# Side-chain replacements in a minibinder against NusA

The site on the probable transcription termination protein NusA from Thermoplasmatales posed a mixed chemical problem. It offered a strand edge with backbone groups available for hydrogen bonding, and nonpolar patches interspersed with charged side chains. A binder had to cover the nonpolar surface while leaving those charges paired or solvated. All structures and binding outcomes described here were computational predictions, not measurements.

Target sequence: MNEITLDNQTIGFIKLFESYTRTNVFECLENEEMVLFVVGEHKLADIFKKHENIIADLKAKINKRIVMAEFSPDLLTFTKNLFYRYGVNEINLIWKDNITNIFVGIAPENIGKAIGKDSRNIKLMRDAISRYFKIKNVIIKQR

Starting minibinder, 81 residues: EEEEERRKLAERAREYQEFLDKLMEEAAKNDAELTVRVDDDVSPDGYIIVIVGEINYSDGSVLTFVLVMKDDKVILILLNQ

Here is the predicted structure of the unmutated complex.
Amino acid sequence: MNEITLDNQTIGFIKLFESYTRTNVFECLENEEMVLFVVGEHKLADIFKKHENIIADLKAKINKRIVMAEFSPDLLTFTKNLFYRYGVNEINLIWKDNITNIFVGIAPENIGKAIGKDSRNIKLMRDAISRYFKIKNVIIKQR
Amino acid sequence: EEEEERRKLAERAREYQEFLDKLMEEAAKNDAELTVRVDDDVSPDGYIIVIVGEINYSDGSVLTFVLVMKDDKVILILLNQ
């Protein structure tokens, strides 16, 4: 119950996105500041080409920052896609003792945005990754 | 139908994870550390993914590998050490 009731708002966001773009939404997550739409592989270029104003249009209706990312069956590529707008310079996975940690290298001027106030952005991205992959943490490092 | 496509993509993500699990099993058997990095600047196609990795064994030896994926399928594996 609870998750369905808590997801009523995101169900509405999904319907809005899909009606606007004619493209399926794979995941929709939100926090206080933004809504993340995860779409299928290789979909974003066509979406932006056909709907040049989509970010502004969705923001006007949702009244939150809009972030989009493509899903990838490759964990590191999916992580890179999620952090794309902050300028990913490097992405590494380190595994030891049954613990997987992902390190995302980002230019110093964008680290604050990638983490977000009270870690809100990085937590949302980690949640998105965790729906498809088994990981412990996502760690931003200066690069 | 959207749910089914989403489930199929999640299954492909699981296949990628199963590949990594085999590398992790090798590392675990040898008390080693696995490091994996993505090199995504393959400019000719833009959809080729190069994955570079290392297993760092406790005795200081290193096994390196390069894995090339095209359209989410492994097309090349190179091992060194």

In the starting model, the binder's first helix ran from target F26 past P73 and D74 to W95, and its first strand paired with target I91, L93 and W95. Each variant was built on, and compared with, the best design so far, called the template. Replacements always refer to the binder.

## M24I, A27L and V38F

Binder M24 and A27 rested against target W95, while V38 touched target L76 and I91 and paired with the I91 backbone. The variant was predicted to bind worse and was set aside. It could not be placed reliably on the target. Branching or added bulk may have crowded either patch, but no single replacement could be blamed.

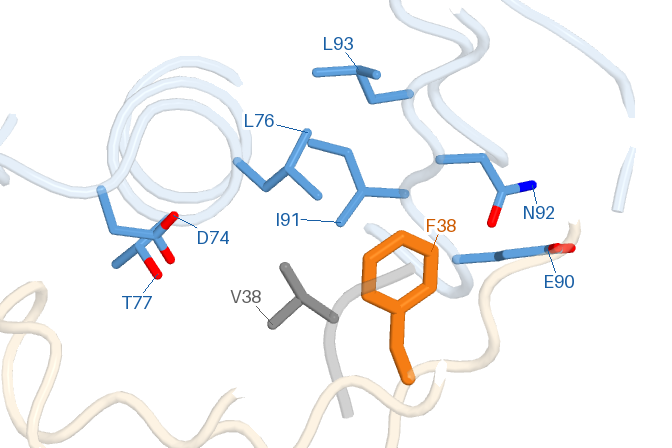
V38F overlaid on the template's pose near target L76, I91 and L93, with the old side chain gray, the new one orange and target residues blue. Here and below, any dashes link polar atoms that lie close in one sampled model; only those that persist from model to model count as bonds in the text.

## M24W, A28F and L34V

Binder M24, A28 and L34 all contacted target W95, and L34 also hydrogen-bonded to its backbone. This combination came out far behind in the prediction, with no dependable binding geometry. Two new aromatic rings and a shorter strand residue may have spoiled the fit around the tryptophan.

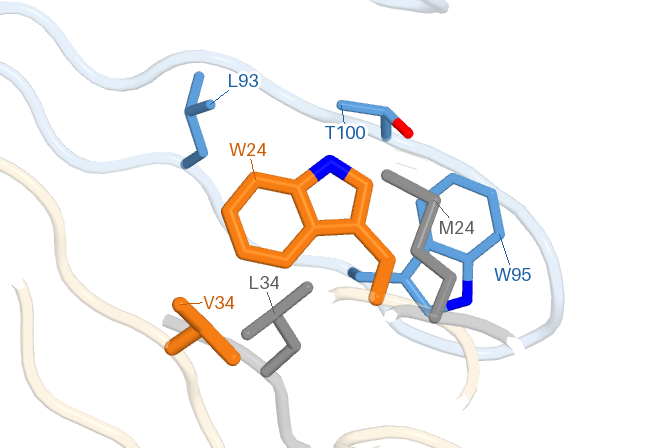
M24W and L34V with target L93, W95 and T100.

## Y16D, M24I and R37K

Binder Y16 hydrogen-bonded to target D74 and lay against D74 and L75. M24 met target W95, and R37 only grazed the target strand and L76. The variant ranked far lower, and its placement was uncertain. Aspartate at 16 plausibly contributed by exchanging a hydrogen-bond donor for a charge that would repel target D74.

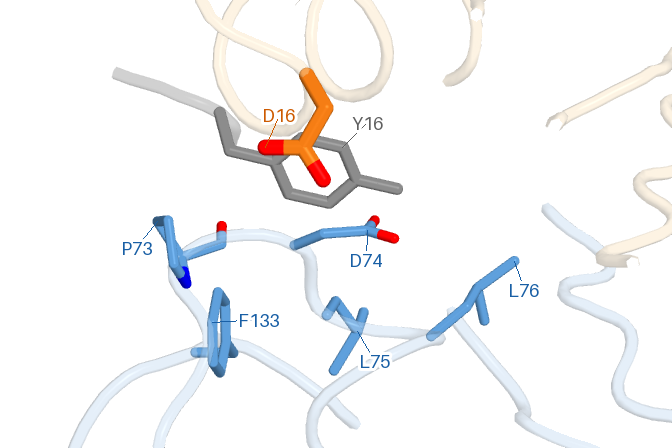
Y16D overlaid on the template's pose near target P73, D74 and L75.

## R6Q, Y16E and L20F

Binder R6 lay against target F26 and hydrogen-bonded to its backbone, Y16 engaged target D74 and L75, and L20 brushed target L93. The result was a large predicted loss, without a credible complex. A second acid at 16 was consistent with repulsion from target D74, although neither had been tested alone.

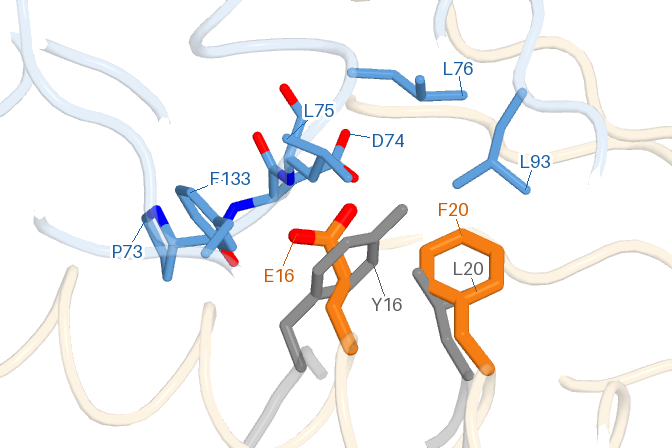
Y16E and L20F overlaid on the template's pose near target D74, L75 and L93.

## A13W, V38P and I51K

Binder A13 touched target P73 and F133, V38 engaged target L76 and I91, and I51 made only glancing contact with target D74. The variant was predicted to bind better and became the template.

In a shifted pose, W13 kept the alanine's contacts and added target D74, while K51 formed a salt bridge with D74 and touched target L76. P38 still met target I91 but lost L76 and the backbone hydrogen bond, which proline cannot donate. Binder E2 left target N24, and L9 left target F26 and F71. The broad indole and the new charge pair may have outweighed these losses.

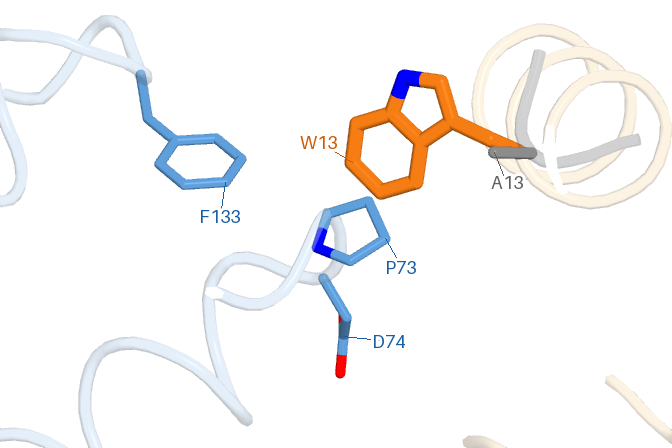
A13W with target P73, D74 and F133, the old binder overlaid on the new pose.

## M24V, A28K and E33S

Binder M24 and A28 bordered target W95, and E33 lay along target I94 and K96. The variant was a far poorer predicted binder, with no well-defined pose, and was dropped. Shortening residues 24 and 33 probably removed useful surface, and lysine at 28 may have suited the ring poorly.

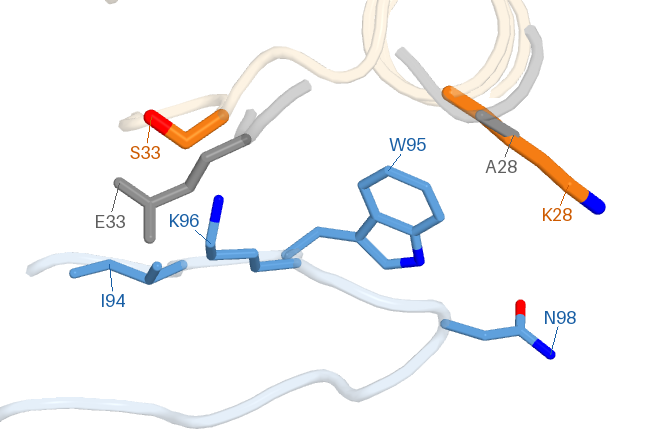
E33S and A28K with target I94, W95 and K96.

## M24W, A27M and E33Y

These replacements also involved binder residues contacting target W95 (M24 and A27) and target I94 and K96 (E33). The variant ranked far below the template and could not be positioned with confidence. Larger side chains may have overfilled the region, and tyrosine removed a negative charge near target K96.

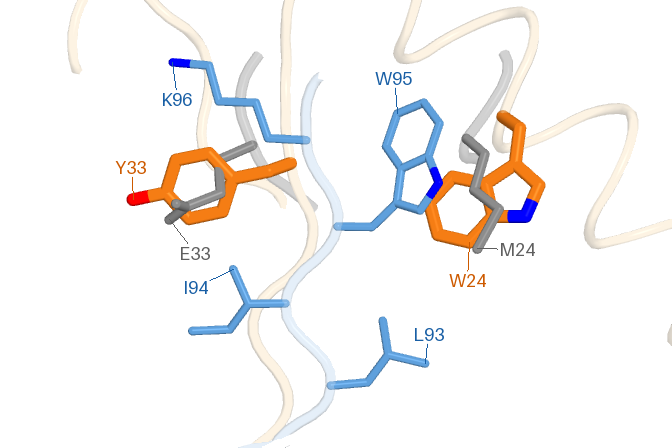
E33Y and M24W overlaid on the template's pose near target I94, W95 and K96.

## P38L and Y47D

Binder P38 touched target I91, whereas Y47, in a loop, had no persistent target contact. The pair gave a predicted gain and was carried forward.

L38 contacted target L76 and I91 and restored the backbone hydrogen bond to I91. Binder E2 and E5 gained contact with target F26, and E5 formed a salt bridge with target K43. Because D47 made no steady contact, the repaired strand pairing was the likelier explanation, though it was not isolated.

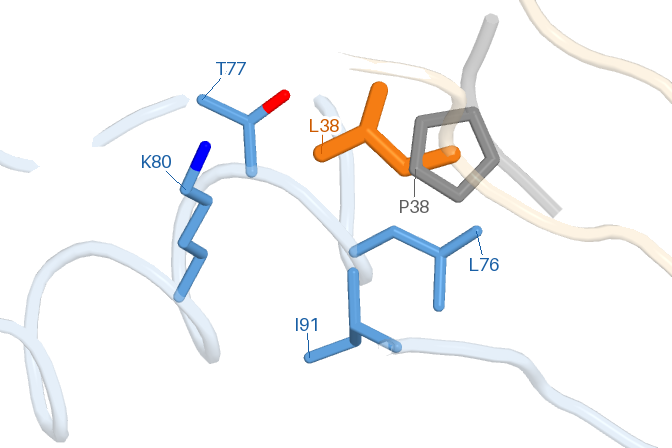
P38L with target L76, T77, K80 and I91.

## L34E and D40R

Binder L34 engaged both the ring and backbone of target W95. D40, initially salt-bridged to target K80, had no stable partner in this template. The variant came out far behind in the prediction and lacked a trustworthy pose. Glutamate probably suited the nonpolar contact badly, and arginine may have been repelled by target K80.

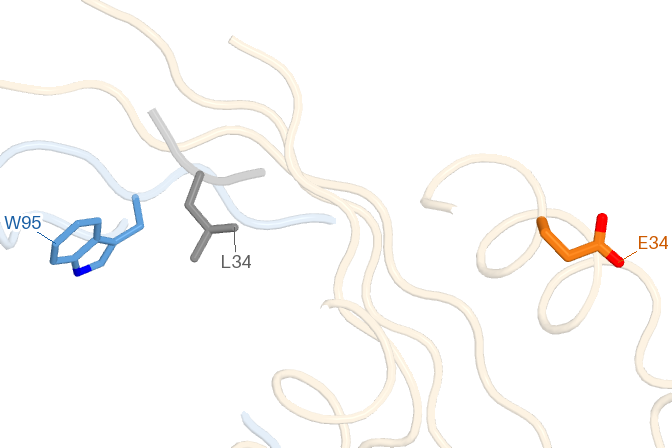
L34E overlaid on the template's pose beside target W95.

## E1H, V36E and D40V

Binder E1 skimmed target N24, and D40 had no lasting contact. V36 sat against target L76 and L93 and paired with the L93 backbone. Predicted binding was far worse, and no reliable complex emerged. Placing a carboxylate between two leucines would be costly, which made V36E a plausible cause.

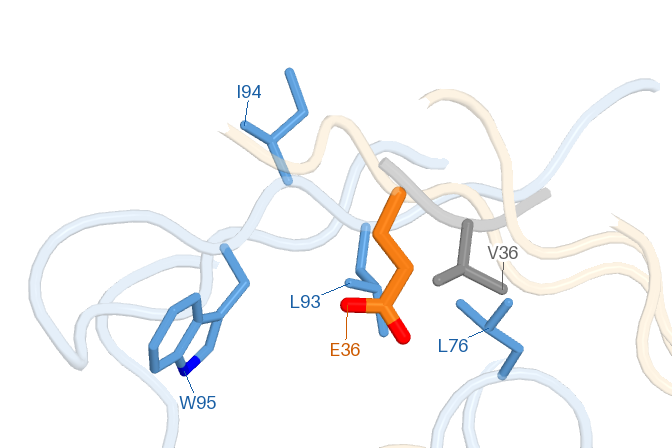
V36E overlaid on the template's pose near target L76 and L93.

## E33A, V36A and D72Y

Binder E33 touched target I94 and K96, V36 met target L76 and L93, and D72 lay near the like-charged target E41. This variant also ranked far lower, its position unresolved. Any relief of repulsion at 72 was perhaps outweighed by trimming two strand side chains.

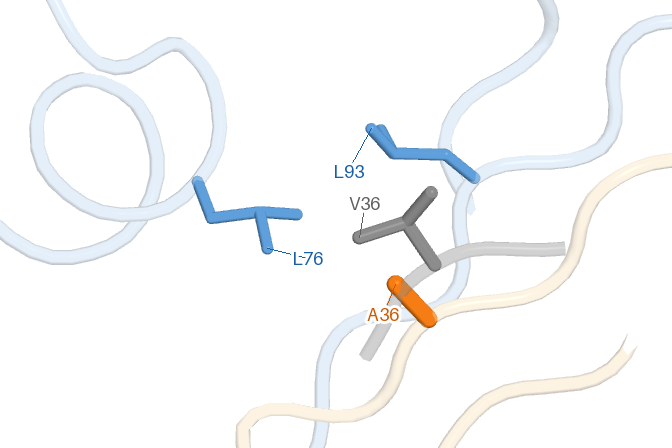
V36A with target L76 and L93.

## E1H, D40V and K51I

Binder E1 lay at the fringe of target N24, and D40 had no steady partner. K51 formed a salt bridge with target D74 and touched L76. The variant was predicted to bind far better and became the template.

V40 nestled against target K80, V88 and N89 and hydrogen-bonded to the N89 backbone, extending the strand pairing. H1 remained peripheral, and I51 made no steady contact. Binder W13 gained contact and a hydrogen bond with target E41, L9 reached target P73, and L38 lost its side-chain contact with target I91.

Valine, which favors strands, offered the most likely explanation, and the salt bridge at 51 appeared dispensable. E1H and D40V had also been in the preceding V36E variant, which strengthened the case against that glutamate, although the two variants differed at 51 too.

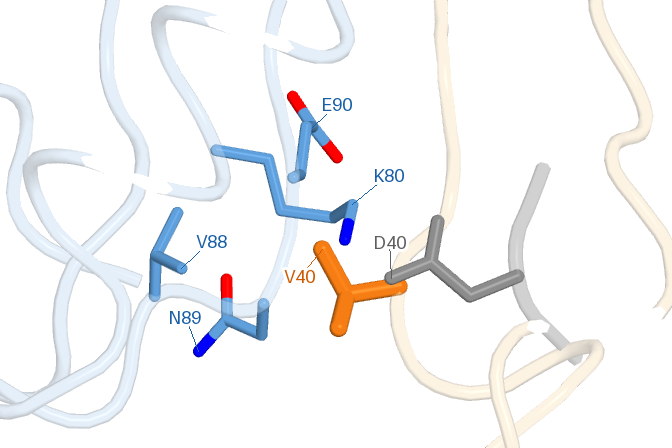
D40V with target K80, V88, N89 and E90.

## L34Q and L38F

Binder L34 contacted target W95, and L38 touched target L76 and K80. They paired with the backbones of target W95 and I91, respectively. A large predicted loss followed, with no convincing pose, and the template was retained. Glutamine may have been too polar for the tryptophan, and phenylalanine, now in a second lower-ranked variant, too bulky for position 38.

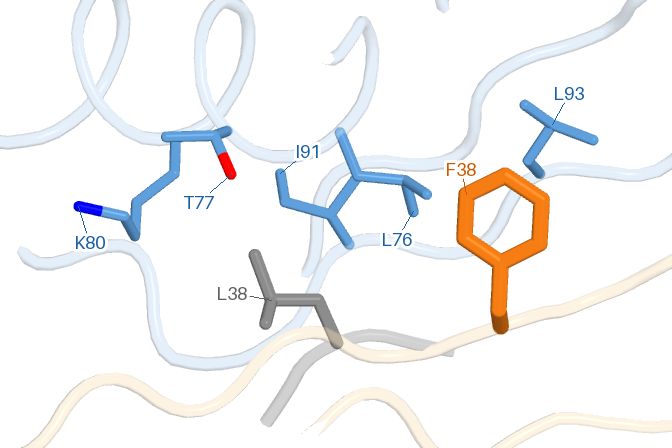
L38F overlaid on the template's pose near target L76, K80 and I91.

## L9N and D41E

Binder L9 sat among target F26, E41, F71 and P73, while binder D41 grazed target N89. The variant was a poorer predicted binder and was not kept.

Neither new residue held a steady contact, and binder E2, R6 and E5 all lost target F26. New hydrogen bonds, from binder Q17 to target D74 and binder D47 to target Y84, evidently did not compensate. The leucine probably anchored this end of the helix.

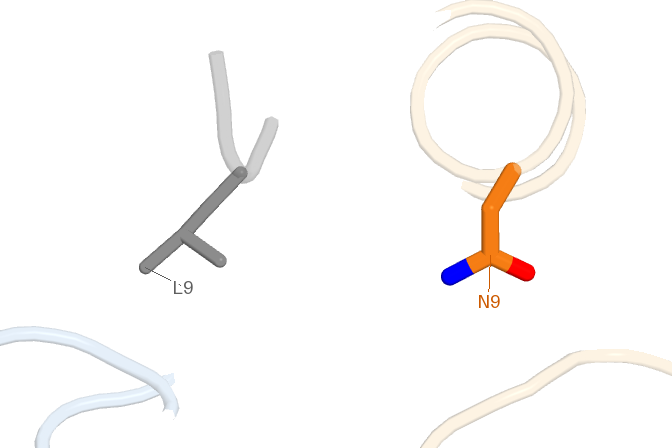
L9N, with the old binder overlaid on the new pose and no target residue close enough to be drawn.

## L9F, T35I and R37M

Binder L9 occupied the patch between target F26 and P73, T35 touched target I94, and R37 touched target N92. The variant ranked far lower and could not be modelled securely in complex. Phenylalanine may have been too large for the leucine's place, but the two strand replacements could equally have contributed.

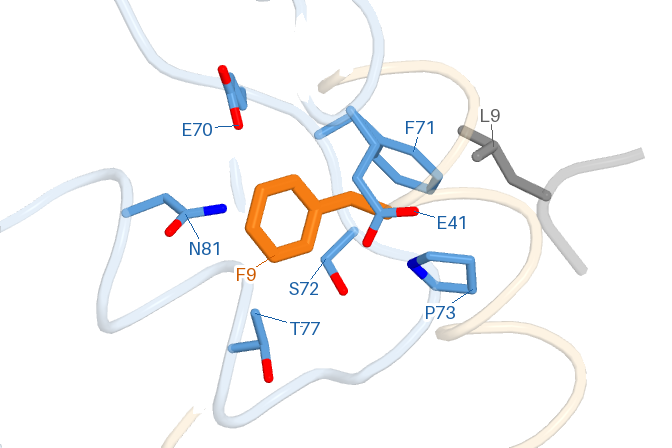
L9F overlaid on the template's pose near target E41, F71 and P73.

## L9Y, D31Y and D72Y

Alongside L9, with its contacts around target F71, this variant replaced binder D31 and D72, which lay near the like-charged target D97 and E41, respectively. It was predicted to bind far worse, and its pose was doubtful. Removing two apparent repulsions was not enough, possibly because an aromatic ring again fitted poorly at 9.

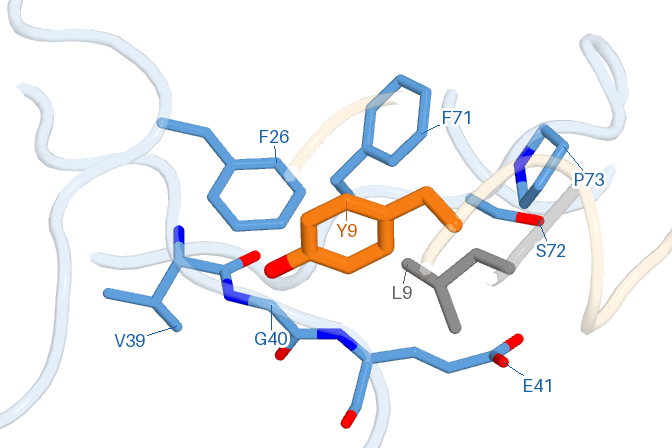
L9Y overlaid on the template's pose near target F26, E41, F71 and P73.

## A27L, A32I and V36A

Binder A27 touched target W95, A32 brushed target W95 and K96, and V36 lay against target L76 and L93. The prediction put this variant far behind, without a settled binding mode. Crowding near the tryptophan, reduced coverage of the leucines, or both could have been responsible.

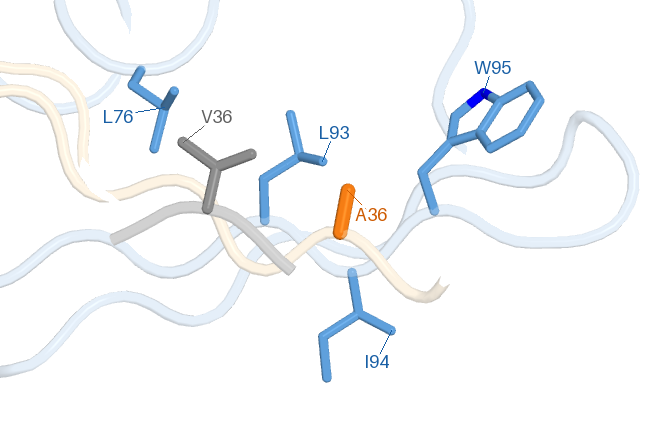
V36A overlaid on the template's pose near target L76, L93 and W95.

## E5F, R6Y and L38A

Binder E5 touched target F26 and formed a salt bridge with K43. R6 contacted target F26, F71 and Y132, and L38 met target L76 and K80. The variant was a far poorer predicted binder.

The pose shifted, leaving F5 and Y6 without steady contacts. Binder E2 lost target F26, and L9 lost target E41 and F71. A38 kept target L76 and the I91 backbone bond but lost K80. New contacts included salt bridges from binder D39 to target R143 and binder D47 to target K80, but these apparently could not offset the loosened helix.

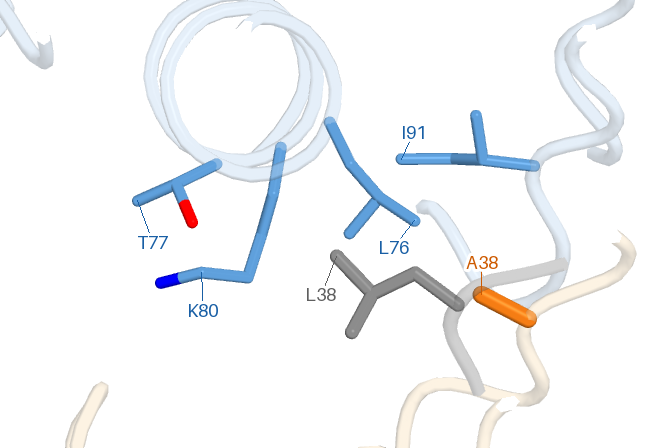
L38A with target L76, T77, K80 and I91.

## R12H and E33D

Binder R12 formed a salt bridge with target E41, and E33 spanned target I94 and K96. The variant ranked far lower, so the template stood.

H12 had no steady contact, and D33 reached only target K96, although binder D72 gained a hydrogen bond to target H42. Both shorter side chains probably lacked the necessary reach, and histidine would also be largely uncharged.

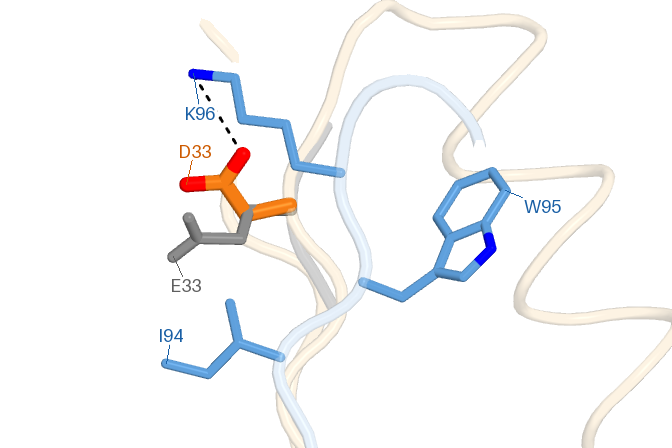
E33D with target I94, W95 and K96.

## The final design

The best design was the E1H, D40V and K51I variant. Relative to the start it carried E1H, A13W, V38L, D40V and Y47D, with I51 restored. It was predicted to bind far better than the starting design, and its interface was modelled with confidence.

Final sequence: HEEEERRKLAERWREYQEFLDKLMEEAAKNDAELTVRLDVDVSPDGDIIVIVGEINYSDGSVLTFVLVMKDDKVILILLNQ

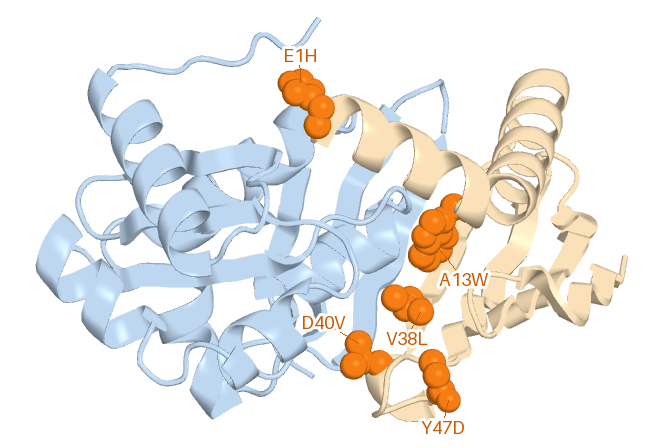
The final complex, with the target pale blue, the binder pale orange and side chains that differ from the start as orange spheres.

## What the predictions favored at this site

Because replacements were made in groups, preferences at single positions remained inferences. The predictions favored a binder strand paired with target W95, L93, I91 and N89 through L34, V36, L38 and V40. These positions suited medium-sized aliphatic side chains, and E33 supplied the length to span target I94 and K96. Binder M24, A27 and A28 completed the surface around target W95, and every variant that altered them ranked lower.

Along the helix, the predictions favored leucine at 9 against target F26 and F71, tryptophan at 13 over target P73, and a hydrogen-bond donor at 16 for target D74. Long charged side chains suited the margins: binder E5 for target K43, R12 for target E41, and R6 along target F26, F71 and Y132.

The predictions argued against acids at binder 16, polar residues at 9, 34 or 36, alanine at 36, aromatic rings at 9 or 38, and added bulk around target W95. Continuous strand pairing and closely fitted nonpolar contacts appeared to matter more than extra salt bridges.